# Fitting a nanobody to the helix ends and loops of an RloB domain

A site built from helix ends and loops poses an awkward chemical problem. Its charges and exposed peptide groups are comfortable in water, and a binder has to compensate for whatever water it displaces. Here that site belonged to an RloB domain-containing protein from Advenella, and the binder was a nanobody.

Target sequence: MGKKIQQRKTLLVVGEGETECAFLTYLKRVYRQGKNTVKVTVKNAHGKGPEHVFDHAQRCCRTADYDKVAVVMDTDIPWPQELVTQAKQQGVVLIGNKPCVEGLFLELLSKPVPVLSAACKTKIKQVLKKKNFLNPEDYGNWCTKVLLEDPKFNEQPLGNLIKLYQGR

Starting nanobody: QVQLQESGGGLVEAGGSLRLSCLGSGLTISDYGMGWFRQAPGKEREFVASIGRSIPLINYADSVKGRFTISRDNAKNTVYLQMSSLKPEDTAVYYCAGLRPDGVAVWGQGTQVTVSS

Structure prediction before any mutation:
């Protein structure tokens, strides 16, 4: 009797740690606008490397179903080939930040990206004059939609992640 | 009104096999992720297997890996659980479930599986 209502597309994104998940939650707010919004669920795997993050995403899907599933991980530790193959077979999107998510933040600000994750973490705190990046509400001061949609991220992990948030 | 109908349960000897079916009599299973859960007497309902709707993600509980296989046939509006190498500890009521992002949206009525030693 009621009208058919087109359901929103759904995305599960699992972050490796708190900084990733804060950023992923911020993206949820940036891309929540508009008529064809994606319902994004962000889960935190709480570290422990790429196998654990991937396993966490699989376990989240034991009792829930999503149209798309992605994991967001650092690349400073190589991903096992078995994980990459399994993710492809299962349709789980792997989003890698080089060397870490703080490296991505430096790149968003057009700053040189150090090779080592520890250097990225130190440098981004200095550049933005922030103690940490754990609060999604603090990203709007610097991480604008214009920066996020810079063409330099086309065919890059960030661009692919944003496409997922947009249902593309 | 019944939306999911399980069948194929029964009594089987340890080491035997059964195939459970779940017919979407009151819903279209292609709109859902599908899962199997089970509940033994005096225990909480536990996850057994699930199969995704949009992506081919298949999950199994550790206790059934290698012995059980979940599959779906959207054209027949049916999900299956092929069970082999059955053990007495597999004895339970088995429930089919329809999955959505906020969890299980629909439960079946259940079918009894009893594995004798």
């Amino acid at each position: 009797m009621g009208k058919k209502i087109q359901q929103r597309k759904t995305l599960l994104v699992v972050g490796e740690g708190e900084t990733e998940c804060a950023f992923l939650t911020y993206l949820k707010r940036v891309y929540r606008q508009g008529k064809n919004t994606v319902k994004v669920t962000v889960k935190n795997a709480h570290g422990k490397g790429p196998e654990h993050v991937f396993d966490h995403a699989q376990r989240c899907c034991r009792t829930a179903d999503y149209d798309k599933v992605a994991v967001v991980m650092d690349t400073d530790i190589p991903w096992p080939q078995e994980l990459v193959t399994q993710a492809k077979q299962q349709g789980v999107v792997l989003i890698g930040n080089k060397p870490c998510v703080e490296g991505l933040f430096l790149e968003l600000l057009s700053k040189p990206v150090p090779v080592l994750s520890a250097a990225c973490k130190t440098k981004i705190k200095q550049v933005l004059k922030k103690k940490n990046f754990l609060n999604p509400e603090d990203y709007g001061n610097w991480c604008t939609k214009v920066l996020l949609e810079d063409p330099k991220f086309n065919e890059q992990p960030l661009g692919n992640l944003i496409k997922l948030y947009q249902g593309r | 009104q019944v939306q999911l109908q399980e069948s194929g349960g029964g009594l089987v000897e340890a080491g035997g096999s059964l195939r459970l079916s779940c017919l979407g009599s009151g819903l279209t299973i292609s709109d859902y992720g599908m899962g199997w859960f089970r509940q033994a007497p005096g225990k909480e309902r536990e996850f057994v297997a699930s199969i995704g709707r949009s992506i081919p993600l298949i999950n199994y509980a550790d206790s059934v890996k290698g012995r059980f296989t979940i599959s779906r046939d959207n054209a027949k509006n049916t999900v299956y659980l092929q069970m082999s190498s059955l053990k007495p500890e597999d004895t339970a009521v088995y429930y089919c479930a329809g999955l959505r992002p906020d969890g299980v949206a629909v439960w079946g009525q259940g079918t009894q599986v009893t594995v004798s030693s």

Every complex described here was modeled, so the binding outcomes are predictions rather than measurements. Residues are numbered sequentially along each chain, without an antibody numbering scheme.

In the starting model, CDR2 lay along the target's Q58–V69 stretch and reached its Q90, while CDR3 met target Q7, T10 and T63–Y66. Framework residues F37 and F47 rested against target T63 and R62, respectively. All mutations were in the nanobody, and each variant was compared with the baseline, the best design up to that point.

## S50E

Swapping in S50E was predicted to leave a much weaker binder. This CDR2 serine had hydrogen-bonded to the backbone of target C61, whereas the glutamate variant had no reliable pose. A longer, charged side chain probably could not settle so close to the target's main chain.

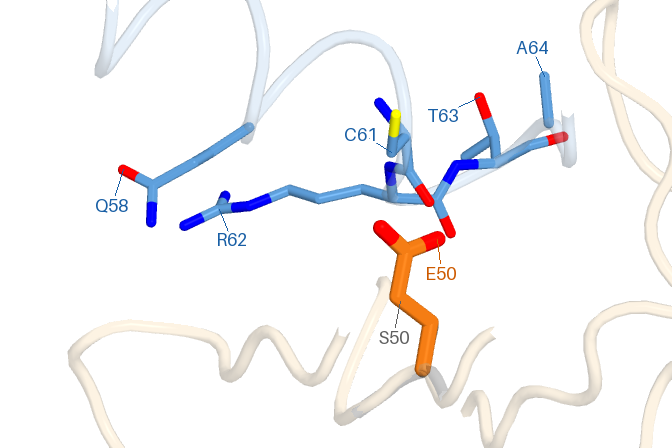
S50E, laid onto the earlier design's pose near target C61, R62 and T63, with the old side chain gray, the new one orange and target residues blue. These views use one predicted model apiece and draw its polar contacts as dashes; the text counts only contacts that most of the models share.

## L99V and P101L

Predicted binding after L99V and P101L, both in CDR3, was much weaker. V99 kept the leucine's contacts with target T63 and A64, but L101 held only target T10, giving up the proline's contact with Y66. The nanobody's S50 also lost its hydrogen bond. Extra bulk at 101 may have shifted the loop, though the two mutations could not be separated.

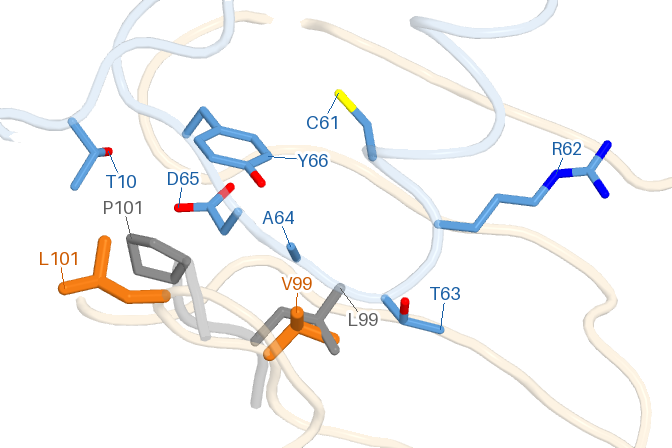
L99V and P101L beside target T10, T63, A64 and Y66.

## I55L and P56A

Together, I55L and P56A yielded a binder expected to grip less firmly than the baseline. These CDR2 residues had rested on target V69 and Q90, respectively. Now L55 found no consistent partner and A56 only grazed the surface, while neighboring S54 lost its hydrogen bond and L57 its packing. Removing the proline may have loosened the turn.

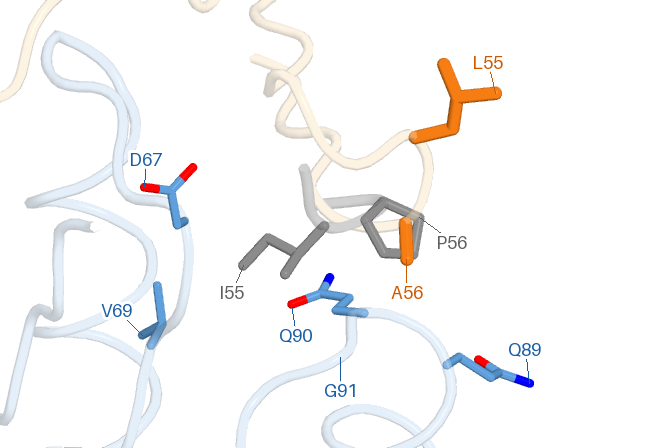
I55L and P56A near target V69, Q89, Q90 and G91.

## S50M and S54H

The computed outcome of S50M with S54H was a loss of binding. Methionine lay against target C61 without the serine's hydrogen bond, and histidine only brushed target D67, to which S54 had been bonded. A new bond from nanobody N59 to target R62 apparently did not make up for losing both CDR2 hydroxyls.

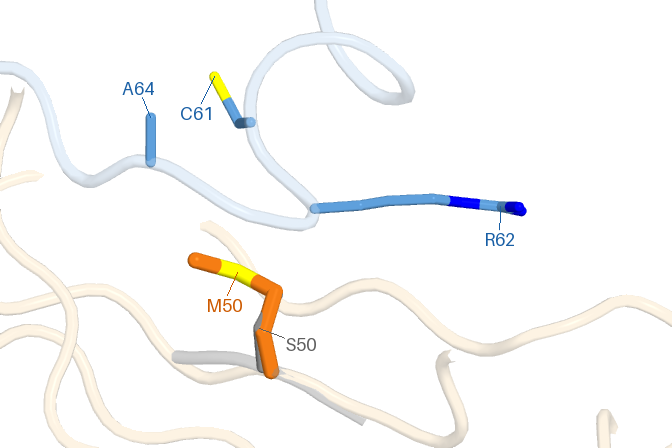
S50M beside target C61, R62 and A64.

## R53D

With R53D swapped in, the nanobody was predicted to bind far more weakly. The CDR2 arginine had formed salt bridges with target D65 and D67, plus a backbone hydrogen bond to D65. The variant could not be placed with confidence, plausibly because it brought a carboxylate up to an already acidic patch.

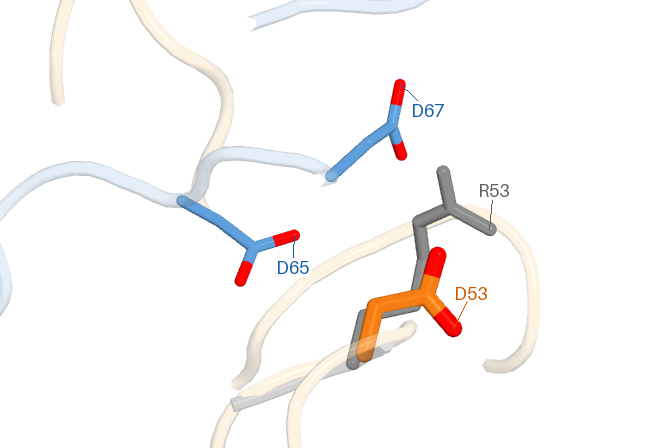
R53D with target D65 and D67.

## P101A

Modeled binding after P101A was stronger. Alanine retained the proline's packing against target T10 and Y66 and added a main-chain hydrogen bond to target D65. Proline lacks an amide hydrogen, so the likely explanation was that alanine freed a donor while remaining small enough to fit. This variant became the baseline.

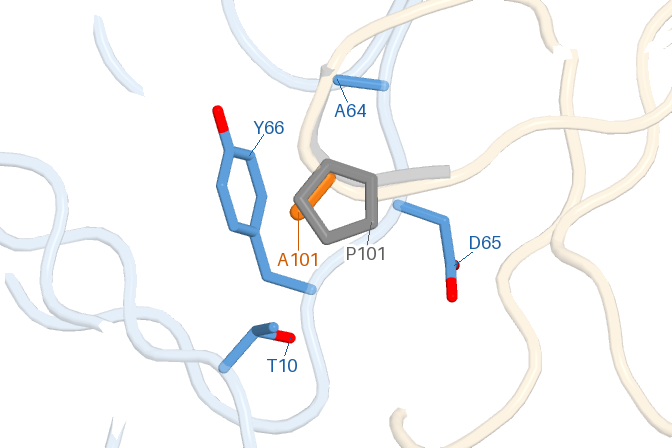
P101A beside target T10, D65 and Y66.

## V104A

V104A gave a binder predicted to hold the target less firmly. The CDR3 valine had only skimmed target T63, and alanine made no lasting contact. So small a change at the interface did not explain the loss; valine may have supported the loop itself.

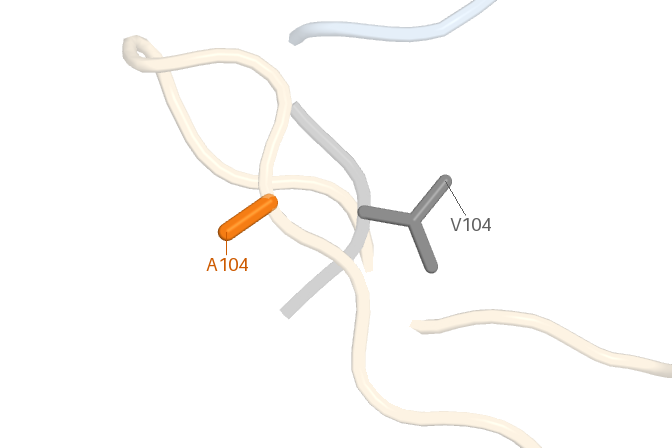
V104A, with the old binder laid onto the new pose and no target residue close enough to draw.

## Y32F

The predicted outcome of Y32F was no real change in binding. Both rings at this CDR1 position merely grazed target D65, so the hydroxyl seemed dispensable. A salt bridge appeared between nanobody D102 and target K39 without evident benefit, and the baseline kept its tyrosine.

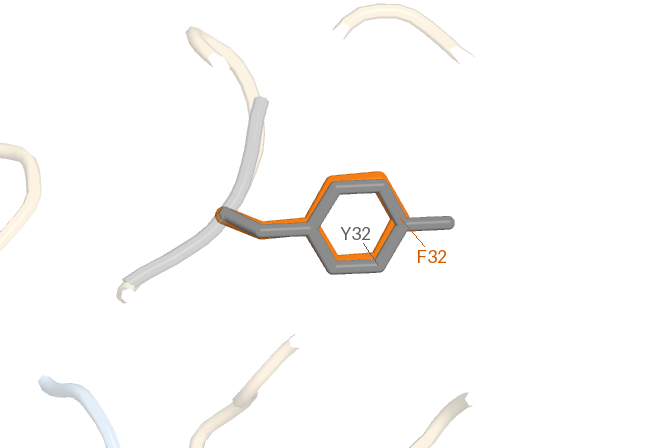
Y32F, with no target residue near enough to be drawn.

## L57D

Introducing L57D left a much weaker binder in the prediction. The CDR2 leucine had packed against target C61 and Q90, whereas aspartate scarcely reached C61. Nanobody N59 also lost its bond to the backbone of target Q58, although the D102 salt bridge to target K39 reappeared. Replacing greasy packing with a charge that was costly to desolvate was the probable cause.

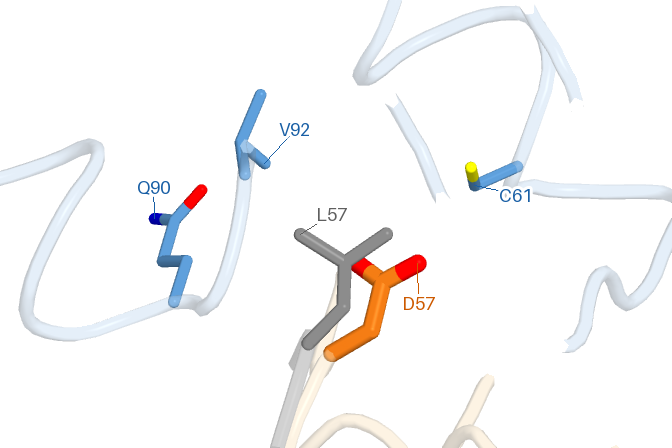
L57D near target C61, Q90 and V92.

## A101V

Binding after A101V was computed to be weaker. Valine preserved the alanine's packing and its main-chain bond to target D65, and even reached target K39. The added contact did not pay, perhaps because a β-branched side chain crowded the spot or strained CDR3.

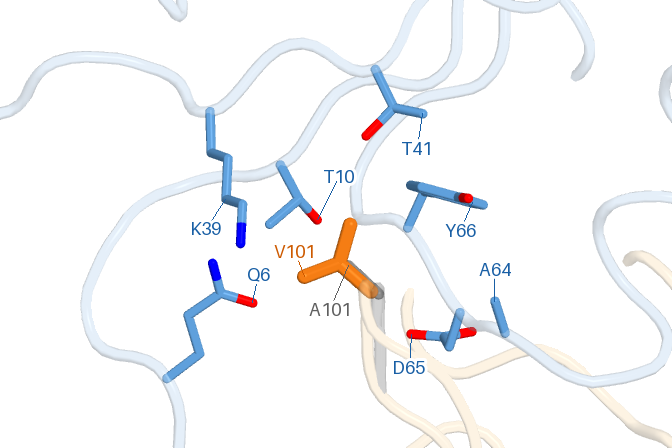
A101V among target T10, K39, D65 and Y66.

## G52Q and I55L

G52Q with I55L yielded a binder predicted to grip more firmly than the baseline. Glycine had hardly met target D65, but glutamine packed against target C61 and hydrogen-bonded to the backbone of C61, A64 and Y66. Its amide, able to both donate and accept, seemed well suited to those peptide groups.

L55 extended the isoleucine's contact with target V69 to K68 and G91, and nanobody S50 gained a bond to the backbone of target R62. The same leucine had found no partner alongside P56A, so its fit evidently depended on context. Neither mutation was tested alone, and both were carried into the new baseline.

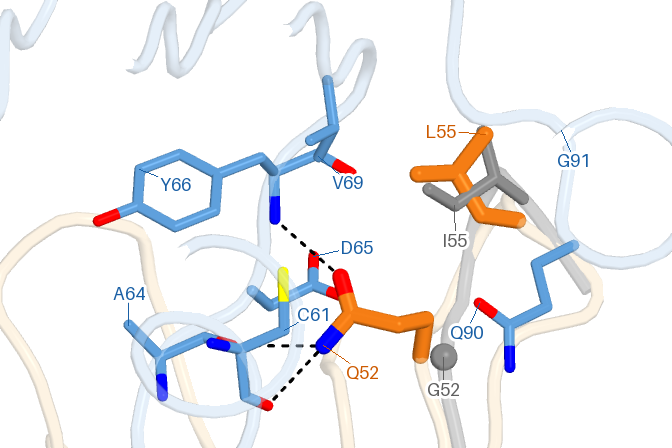
G52Q and I55L with target C61, A64, Y66, V69 and G91.

## Y32H

The modeled outcome of Y32H was essentially unchanged binding. Tyrosine had brushed target I5 in this baseline, and histidine brushed target D65 instead. Another flat ring apparently served equally well at this edge of the interface, and the baseline stood.

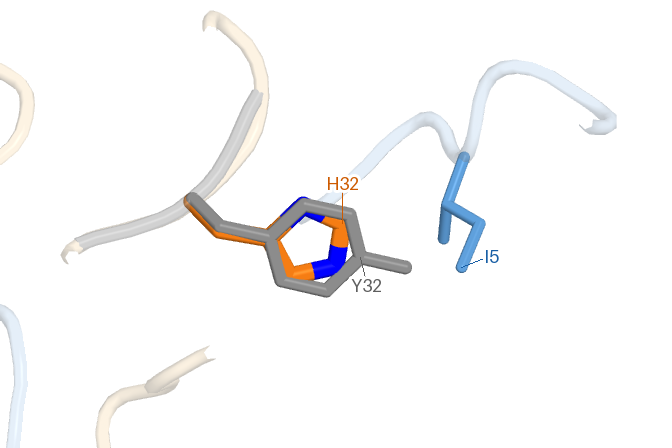
Y32H near target I5.

## D102F

Swapping in D102F was expected to leave an about equally good binder. The CDR3 aspartate had made only glancing contact with target K39, and phenylalanine found no stable partner. Nanobody R100 stopped packing against target Q7, at no evident cost. Position 102 seemed to contribute little, and the mutation was not kept.

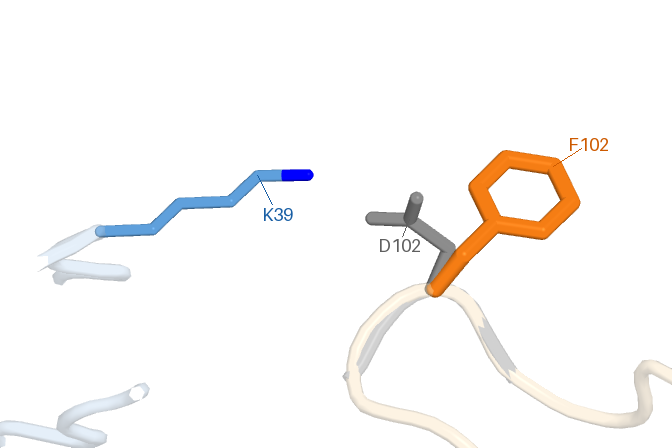
D102F near target K39.

## R100F and A101S

Predicted binding after R100F and A101S was about the same. Phenylalanine traded the arginine's hydrogen bond and packing with target Q7 for packing along K4, I5 and Q6. Serine kept the alanine's contacts and added hydrogen bonds to target Q6 and Y66. Both positions retained their main-chain bonds to target D65, which may have mattered more than these exchanges. The baseline did not change.

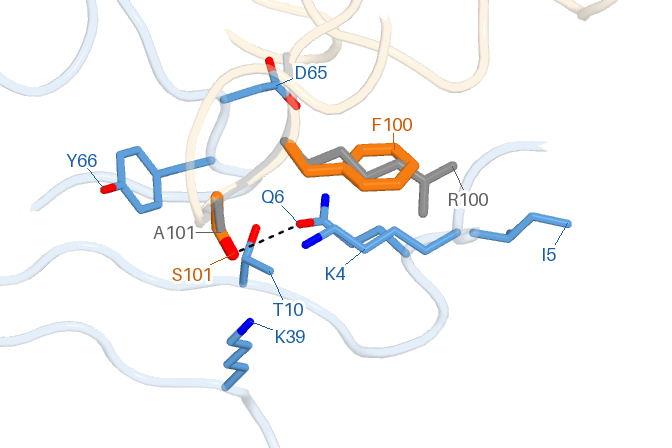
R100F and A101S with target K4, I5, Q6, T10, D65 and Y66.

## L55T and L99D

Combining L55T and L99D produced a binder modeled to grip far less firmly. Threonine lost the leucine's packing on target K68, V69 and G91, leaving only faint contacts, though nanobody S54 gained packing on target D67. D99 kept target A64 and bonded to the D65 backbone, but lost T63. Either the reduced hydrophobic contact or the new charge beside an acidic loop could have been responsible.

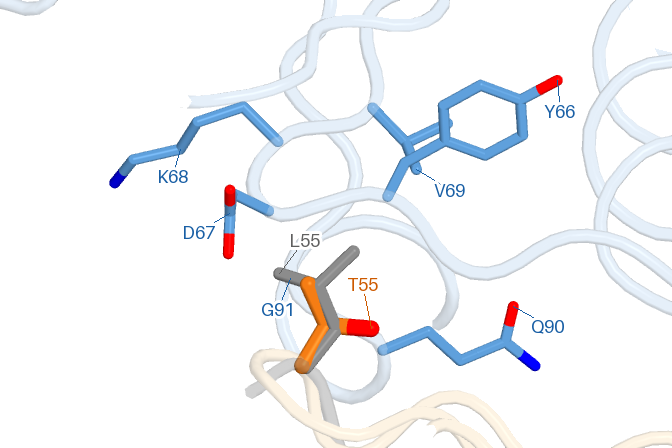
L55T near target K68, V69, Q90 and G91.

## Y32P

The predicted outcome of Y32P was a large loss of binding. Only the tyrosine's marginal contact with target I5 vanished locally, but nanobody L55 also let go of target K68, and R100 stopped packing on target Q7. Since phenylalanine and histidine had been tolerated, proline probably distorted CDR1 or removed a ring that supported the neighboring loops.

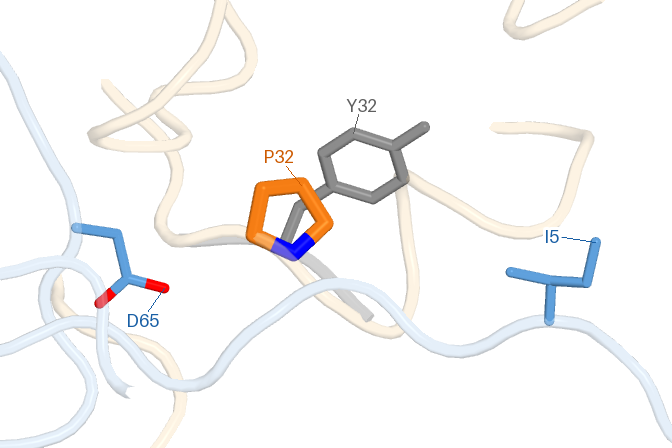
Y32P near target I5 and D65.

## S50R

Putting in S50R was predicted to leave a far weaker binder. Serine had bonded to the backbone of target C61 and R62. Arginine packed against both, bonded to the backbone of C61 and A64, and formed a salt bridge with target D65. However, nanobody Q52 lost its packing on C61 and its bonds to C61 and A64, suggesting that arginine had displaced it. As with glutamate and methionine, a long side chain seemed a poor fit here.

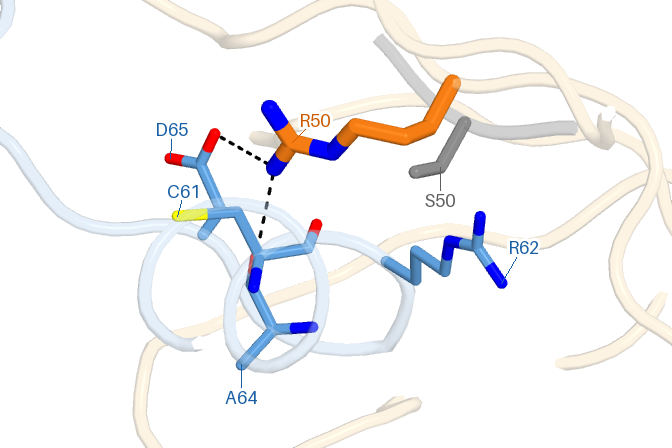
S50R among target C61, R62, A64 and D65.

## What this target wants from a binder

The best design carried G52Q, I55L and P101A. It had a confidently modeled interface and was predicted to bind far better than the starting nanobody.

Final nanobody: QVQLQESGGGLVEAGGSLRLSCLGSGLTISDYGMGWFRQAPGKEREFVASIQRSLPLINYADSVKGRFTISRDNAKNTVYLQMSSLKPEDTAVYYCAGLRADGVAVWGQGTQVTVSS

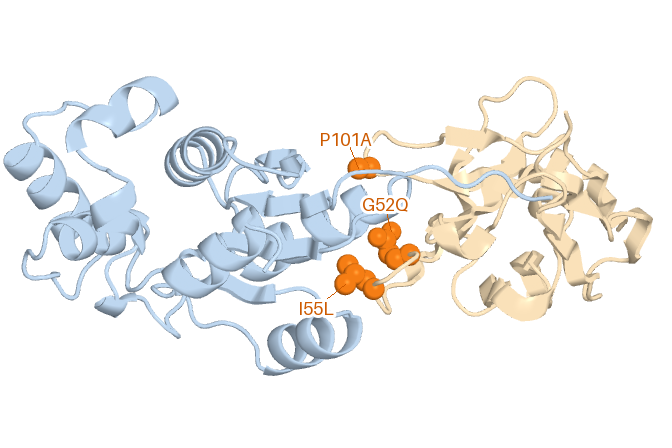
The whole final complex, with the target pale blue, the binder pale orange and side chains that differ from the start as orange spheres.

Above all, the predictions favored hydrogen bonds to the target's backbone from C61 to Y66. The nanobody supplied these through a small hydroxyl at 50, a glutamine at 52, and the main chain of 53, 100 and 101. Position 101 did best with a small residue bearing a free amide hydrogen: alanine, or serine when paired with R100F.

Around that core, the models favored a positive charge at 53 facing target D65 and D67, and leucine at 57 against target C61 and Q90. Leucines at 55 and 99, proline at 56 and serine at 54 also belonged to the preferred arrangement, though these positions were only varied in pairs. The contacts of framework F37, F47 and Y60 and of CDR2 N59 were present at both start and finish, but those residues were never mutated.

The predictions argued against long side chains at 50, acidic residues at 53 or 57, added bulk at 101, proline at 32 and trimming V104. They were more permissive toward flat rings at 32 and changes at 100 and 102. Extra contacts alone did not ensure better predicted binding, particularly when they came at a neighbor's expense.